# Stepwise mutation of a minibinder against a LytTR family regulator

The target was a LytTR family transcriptional regulator from Eubacterium ventriosum.

Target sequence: MLELKDGRKIIINSIVYTTFSGHYVTIFMSDGEQIQTRSTQKDFEKMMESFGQLIPSFKGVMVNLEQVDGIEEDRFRMKDGEFVPISRRKYGEVKKQYTDFLMKKLMEKEET

Starting minibinder: QSLAEELVFRFANDPEFAAEFSADPTDYDFLQRLIERAKENPRYLSENKQELELIAERIYRELRRRRQ

Structure prediction before any mutation:
């Protein structure tokens, strides 16, 4: 559970991706809702990194790895049908972060 | 045959191929555990094909880069 500065509460797994523009972060939710909050990019990214499933994928963009369905044409294909860009410069690093996440999830799925 | 099926087969049956992962304990441990799960559940690889294909593609890409 994430609590925004204005008291709104967000379920982290419901976040698909976020974009930063000007002084605002726009949070795109899995139900189609968009939530905008005032924050610096640095402050927001620091908060998101603490949850371990959102990573920077492109300039001003963070993606929730739990909501990724695959990679197509050097973009993340999201479960809701959207595409989230991946930085060409950081593609190898971002892809490694995603596949490491997948490895962890697969091994946890069948543990007893 | 998918990339993941090829990867598992080669890791299990080609000691020289498996040795290429000795310096990468994350990938080595993952492949060992993947083999164990495929033995316990013959459908494991097909049930997880989409995720495993992305993983296998990354692993093969890293191997090709190391060979250069």
């Amino acid at each position: 559970m994430l609590e925004l500065k204005d008291g709104r509460k967000i379920i982290i797994n419901s976040i698909v991706y976020t974009t930063f523009s000007g002084h605002y972060v726009t949070i795109f939710m899995s139900d189609g809702e968009q939530i905008q909050t005032r924050s610096t990019q640095k402050d927001f990214e620091k908060m998101m990194e603490s949850f371990g499933q959102l990573i920077p994928s492109f300039k001003g963009v963070m993606v929730n790895l739990e909501q990724v369905d695959g990679i197509e044409e050097d973009r993340f294909r999201m479960k809701d049908g959207e595409f989230v860009p991946i930085s060409r410069r950081k593609y190898g690093e971002v892809k490694k972060q995603y596949t490491d996440f997948l490895m962890k999830k697969l091994m946890e799925k069948e543990e007893t | 045959q998918s990339l993941a099926e090829e990867l598992v087969f080669r890791f299990a049956n080609d000691p020289e191929f498996a040795a290429e992962f000795s310096a990468d304990p994350t990938d080595y441990d993952f492949l060992q555990r993947l083999i164990e799960r495929a033995k316990e559940n013959p459908r494991y690889l097909s049930e997880n094909k989409q995720e495993l294909e992305l993983i296998a593609e990354r692993i093969y890409r890293e191997l090709r880069r190391r060979r250069q």

Every structure and binding effect described here was predicted by computation, and none was measured.

## Step 1: R33E and R58S

Together, R33E and R58S reduced predicted binding, and the starting design remained the running best. In binder helix 3, Glu33 lay against target Met107 as the arginine had. In helix 4, Ser58 kept a hydrogen bond and packing with target Thr99 but lost the salt bridge to Asp100. That loss was a plausible cause, although the two mutations were not separated.

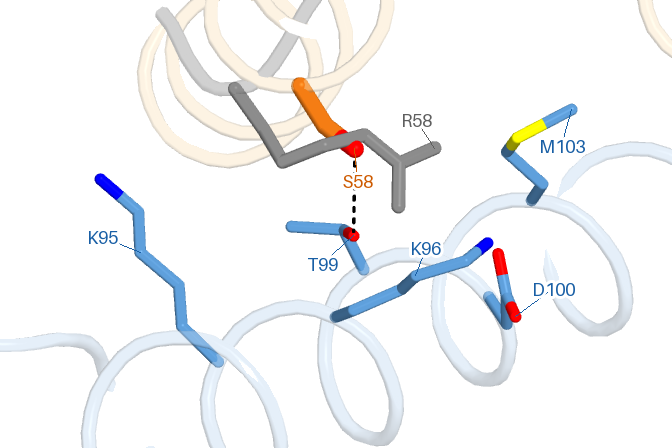
R58S beside target Lys96, Thr99 and Asp100, with the old side chain in gray, the new one in orange and target residues in blue. Throughout, dashed lines are the polar contacts of just the one model drawn; only those that persist from model to model count as bonds in the text.

## Step 2: F30L

The F30L variant was expected to be a much weaker binder and was discarded. Phe30, in binder helix 3, had rested against target Met103 and Met107, and with leucine the complex could not be modelled reliably. Methionines pack well around aromatic rings, and the smaller leucine probably filled this surface less well.

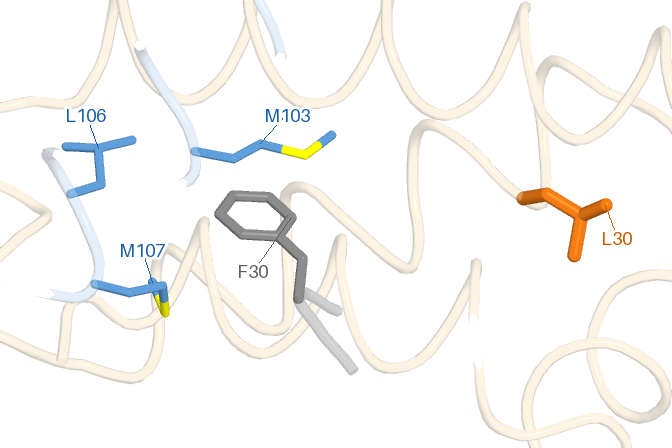
F30L overlaid on the earlier design's pose, with target Met103, Leu106 and Met107.

## Step 3: T26L and Q50R

With T26L and Q50R, predicted binding was improved, and this variant became the running best. In binder helix 3, Thr26 had only grazed target Met103, whereas Leu26 packed against Asp100, Met103 and Lys104. In helix 4, Gln50 had hydrogen-bonded to the backbone of target Asp69, while Arg50 formed a salt bridge with that residue despite the nearby positive charge of target Arg77.

Elsewhere, binder Ile55 gained contact with target Thr99, binder Asn48 and Leu52 lost target Leu106, and binder Leu54 lost target Leu102. The gain could have come from the larger nonpolar surface, the new charge pair or both.

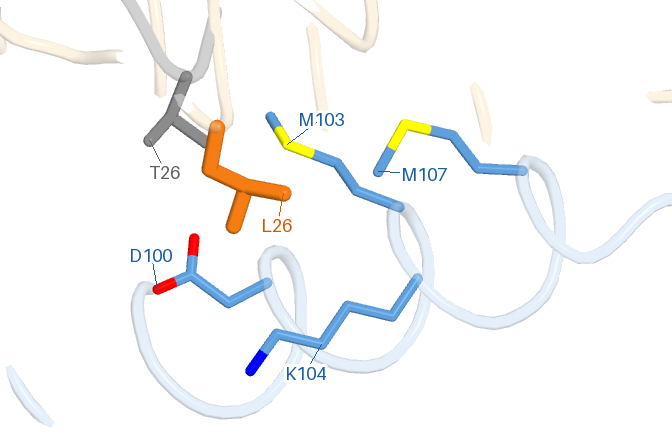
T26L with target Asp100, Met103, Lys104 and Met107.

## Step 4: D27I

D27I left predicted binding essentially unchanged and was not kept. Asp27, in binder helix 3, had sat near the similarly charged target Asp100, while Ile27 packed against target Met103. Binder Arg58 also gained a hydrogen bond to the backbone of target Lys96. However, binder Ile55 and Ile59 lost their respective contacts with target Thr99 and Met103, which may have cancelled any benefit.

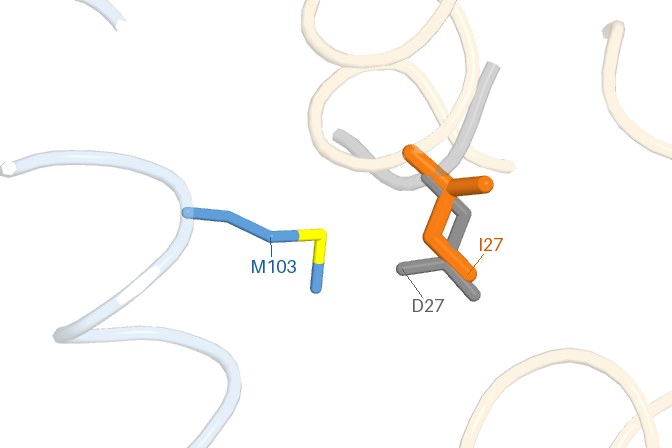
D27I next to target Met103.

## Step 5: L31G

L31G came out about level in the prediction, so the running best stood. Neither residue at this helix 3 position made a lasting target contact, although binder Asn48 regained its packing with target Leu106. Glycine usually destabilizes helices, but it appeared to be tolerated here.

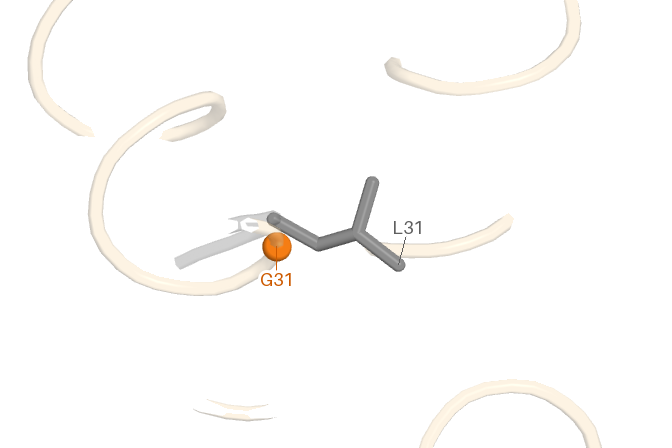
L31G, with no target residue near enough to draw.

## Step 6: L45I

L45I was expected to hurt binding severely and was rejected. Leu45, in binder helix 4, had no persistent contact with the target, yet the isoleucine variant could not be placed with confidence. Interface contacts did not explain this result. The β-branched side chain may have disturbed the binder's own fold.

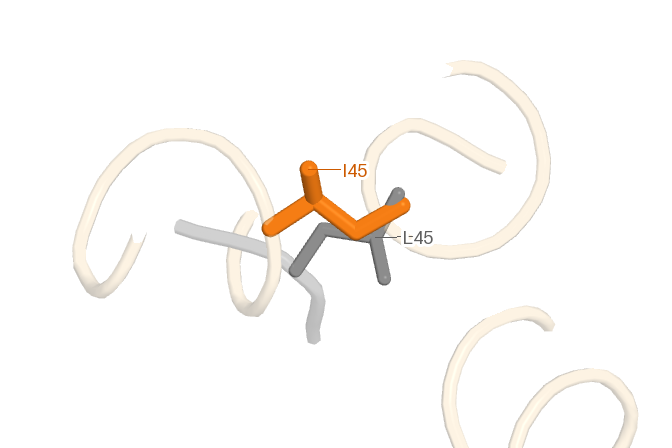
L45I superimposed on the earlier design's pose, with no target residue in drawing range.

## Step 7: E51P and R58Q

The combination of E51P and R58Q, both in binder helix 4, came out far behind in the prediction and was dropped. Glu51 had lain against target Leu102, and Arg58 had engaged target Lys96, Thr99 and Asp100. No dependable binding arrangement emerged for the variant. Either proline in the helix or loss of the Asp100 salt bridge could have contributed.

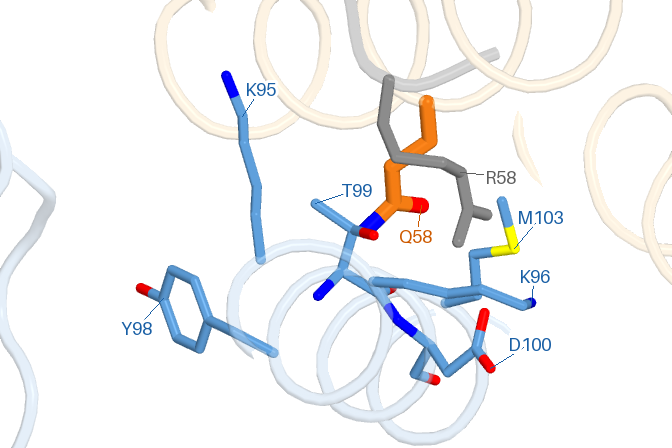
R58Q laid over the earlier design's pose, near target Lys96, Thr99 and Asp100.

## Step 8: E51P

On its own, E51P sharply reduced predicted binding and was not retained. It replaced the binder glutamate that touched target Leu102, and the modelled complex became uncertain. Proline cannot donate a backbone hydrogen bond and probably distorted helix 4. This mutation was sufficient for a loss like that in step 7, which did not establish that R58Q was harmless.

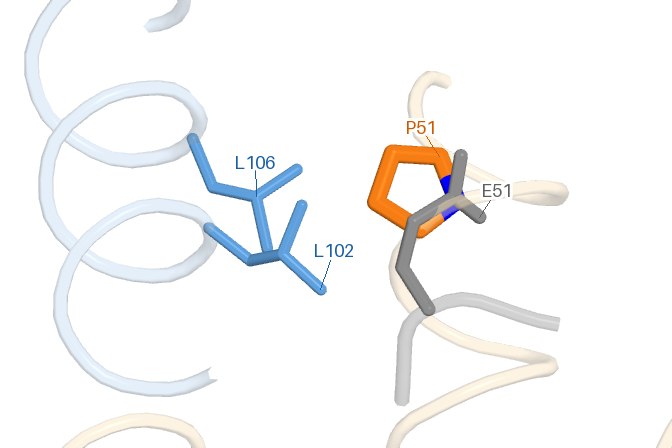
E51P with target Leu102 and Leu106.

## Step 9: A38V and K49A

A38V with K49A was expected to reduce affinity greatly, and neither was kept. Binder Ala38 in helix 3 and Lys49 in helix 4 both lacked stable target contacts, and the variant had no reliable bound model. The contacts offered no explanation, though a change in how the binder's helices fitted together was possible.

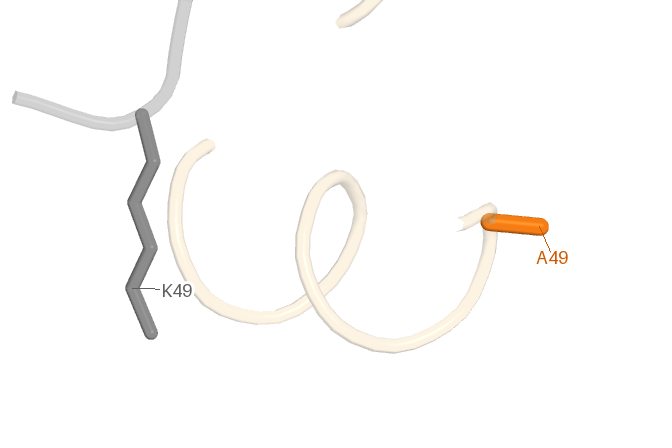
K49A mapped onto the earlier design's pose, with no target residue close enough to show.

## Step 10: E62M

After E62M, predicted binding was greatly reduced, leaving the running best in place. Glu62, in binder helix 4, had only brushed target Lys96, and Met62 made no consistent target contact. Binder Ile59 also lost its packing with target Met103. These changes seemed small for so large an effect, but removing a negative charge near a target lysine may have mattered.

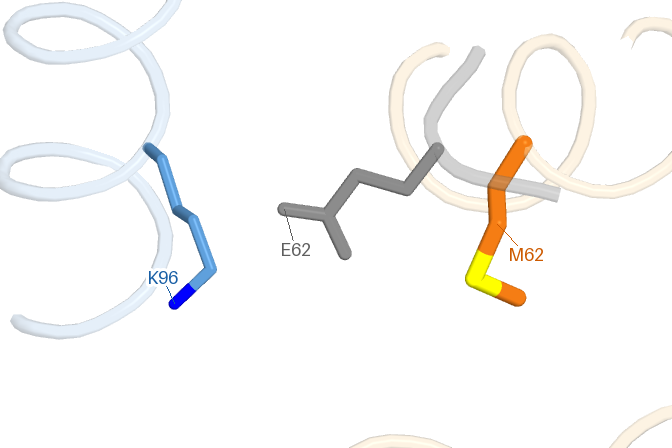
E62M near target Lys96.

## Step 11: F30L and E57N

The variant carrying F30L and E57N fell far behind in the prediction and was set aside. In the running best, binder Phe30 contacted target Met103, Leu106 and Met107, and Glu57 in helix 4 formed a salt bridge with target Lys95. Asparagine could not supply that charge, and the variant's placement was uncertain. Because F30L alone had caused a large predicted loss in the starting design, the cost of E57N remained unknown.

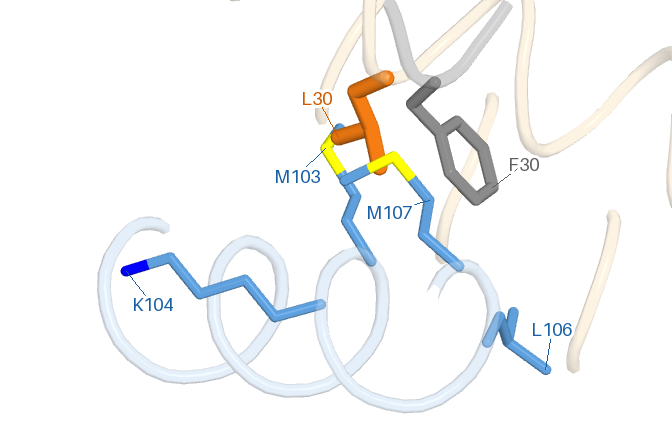
F30L overlaid on the earlier design's pose, with target Met103, Lys104, Leu106 and Met107.

## Step 12: E51M and R58L

E51M and R58L together were expected to give a much weaker binder and were not adopted. No trustworthy complex was obtained. Methionine might in principle have replaced binder Glu51 against target Leu102, but leucine could not reproduce the polar bonds of binder Arg58 to target Thr99 and Asp100. Neither mutation was tested alone.

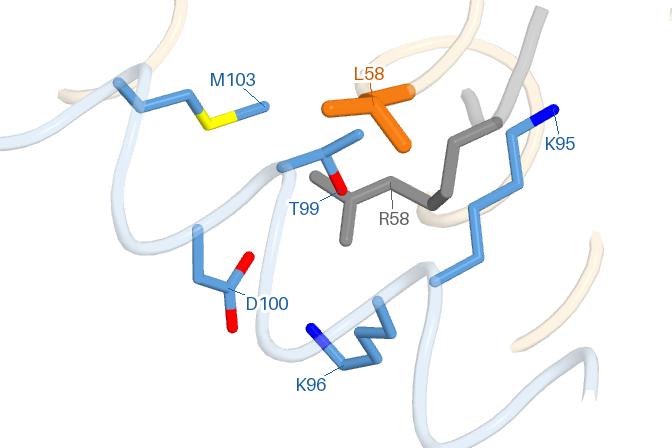
R58L superimposed on the earlier design's pose, near target Lys96, Thr99 and Asp100.

## Step 13: R58K

R58K was expected to hurt binding badly, and arginine was retained. Although lysine preserved the positive charge, the binder no longer settled convincingly on the target. Charge alone therefore seemed insufficient. The longer reach and branched guanidinium group of arginine probably allowed it to bond with target Thr99 and Asp100 at once.

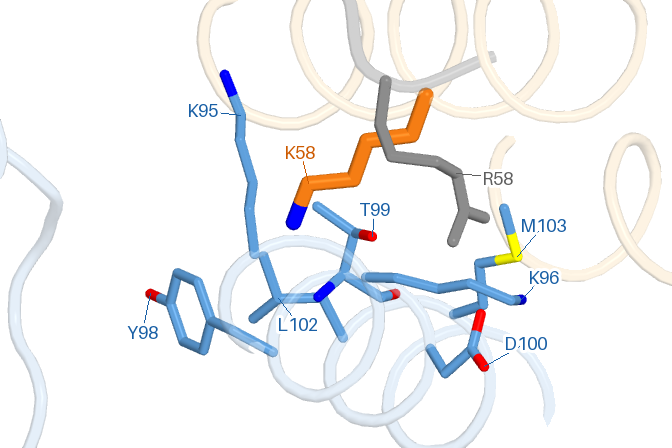
R58K laid over the earlier design's pose, with target residues including Lys96, Thr99 and Asp100.

## Step 14: F30I and R37M

Pairing F30I with R37M in binder helix 3 lowered predicted affinity steeply, and both were discarded. The mutations removed the ring that covered target Met103, Leu106 and Met107, along with the arginine that hydrogen-bonded to the Met107 backbone. The new contacts could not be assigned reliably. The result was consistent with a need for an aromatic residue at position 30 but did not isolate it.

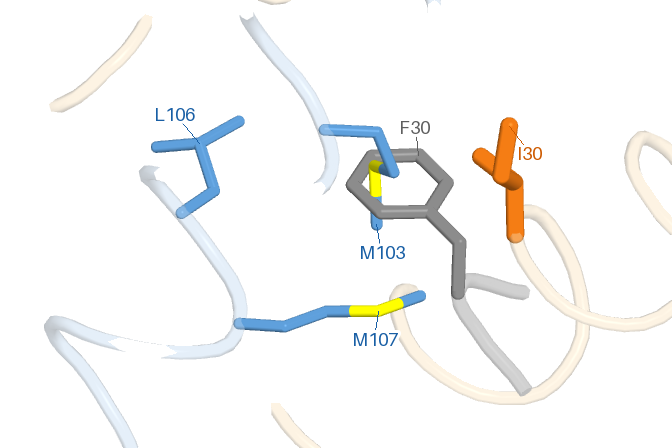
F30I with target Met103, Leu106 and Met107.

## Step 15: R61D

R61D was expected to enhance affinity and was carried forward in the new running best. Arg61, in binder helix 4, had placed a positive charge near target Lys95. Asp61 made only marginal contact with that lysine, so the benefit probably reflected relief of repulsion rather than a new salt bridge.

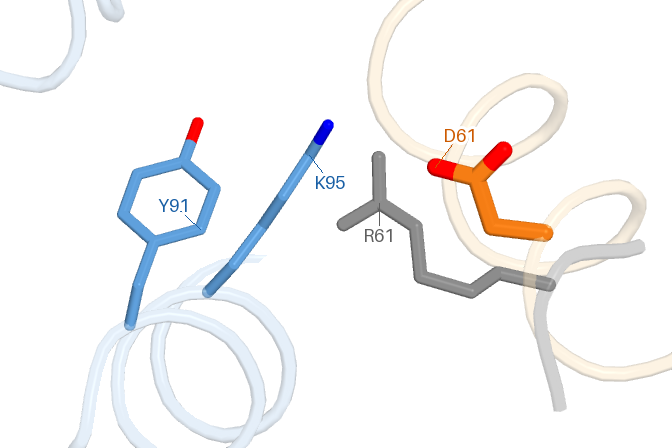
R61D with target Tyr91 and Lys95.

## Step 16: L3K and R58Q

L3K combined with R58Q came out behind the running best in the prediction and was not kept. Position 3, in binder helix 1, had no sustained target contact with either side chain. Gln58 lay against target Lys95, Lys96 and Thr99 but lacked the hydrogen bond to Thr99 and the salt bridge to Asp100. Other contacts shifted as well: binder Leu26 lost target Lys104, for example, while binder Tyr44 gained target Glu110. The missing polar bonds were a likely cause, although an effect of L3K could not be excluded.

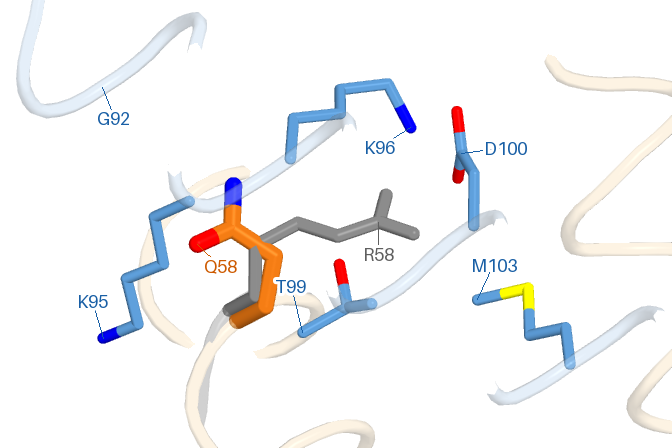
R58Q among target Lys95, Lys96, Thr99 and Asp100.

## The design with T26L, Q50R and R61D

The overall best design came from step 15 and carried T26L, Q50R and R61D. Its predicted binding was greatly improved over the start, and its interface was modelled with confidence.

Final sequence: QSLAEELVFRFANDPEFAAEFSADPLDYDFLQRLIERAKENPRYLSENKRELELIAERIYDELRRRRQ

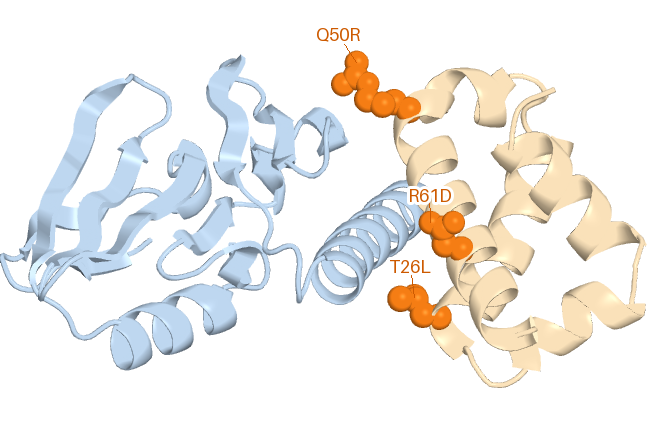
The whole final complex, with the target in pale blue, the binder in pale orange and side chains that differ from the start as orange spheres.

## What the predictions favored

The predictions favored nonpolar side chains on binder helices 3 and 4 facing the target's helical patch of Leu102, Met103, Leu106 and Met107. Phenylalanine was preferred at binder position 30, with Leu26, Ile55 and Ile59 joining it around target Met103.

Around this patch, the favored binder matched the target's charges. Arg58 bonded to target Thr99 and Asp100, and every variant that replaced it came out behind. Binder Arg50 paired with target Asp69, Arg37 with target Glu110, and Glu57 with target Lys95, although their separate contributions were not tested. Near target Lys95 and Lys96, aspartate was preferred to arginine at binder position 61, and glutamate to methionine at 62.

The predictions argued against aliphatic replacements for binder Phe30, even a conservative lysine at 58, and proline at 51. They also favored keeping binder Leu45 and avoiding the A38V and K49A pair, so a lack of target contact did not make a position safe to mutate.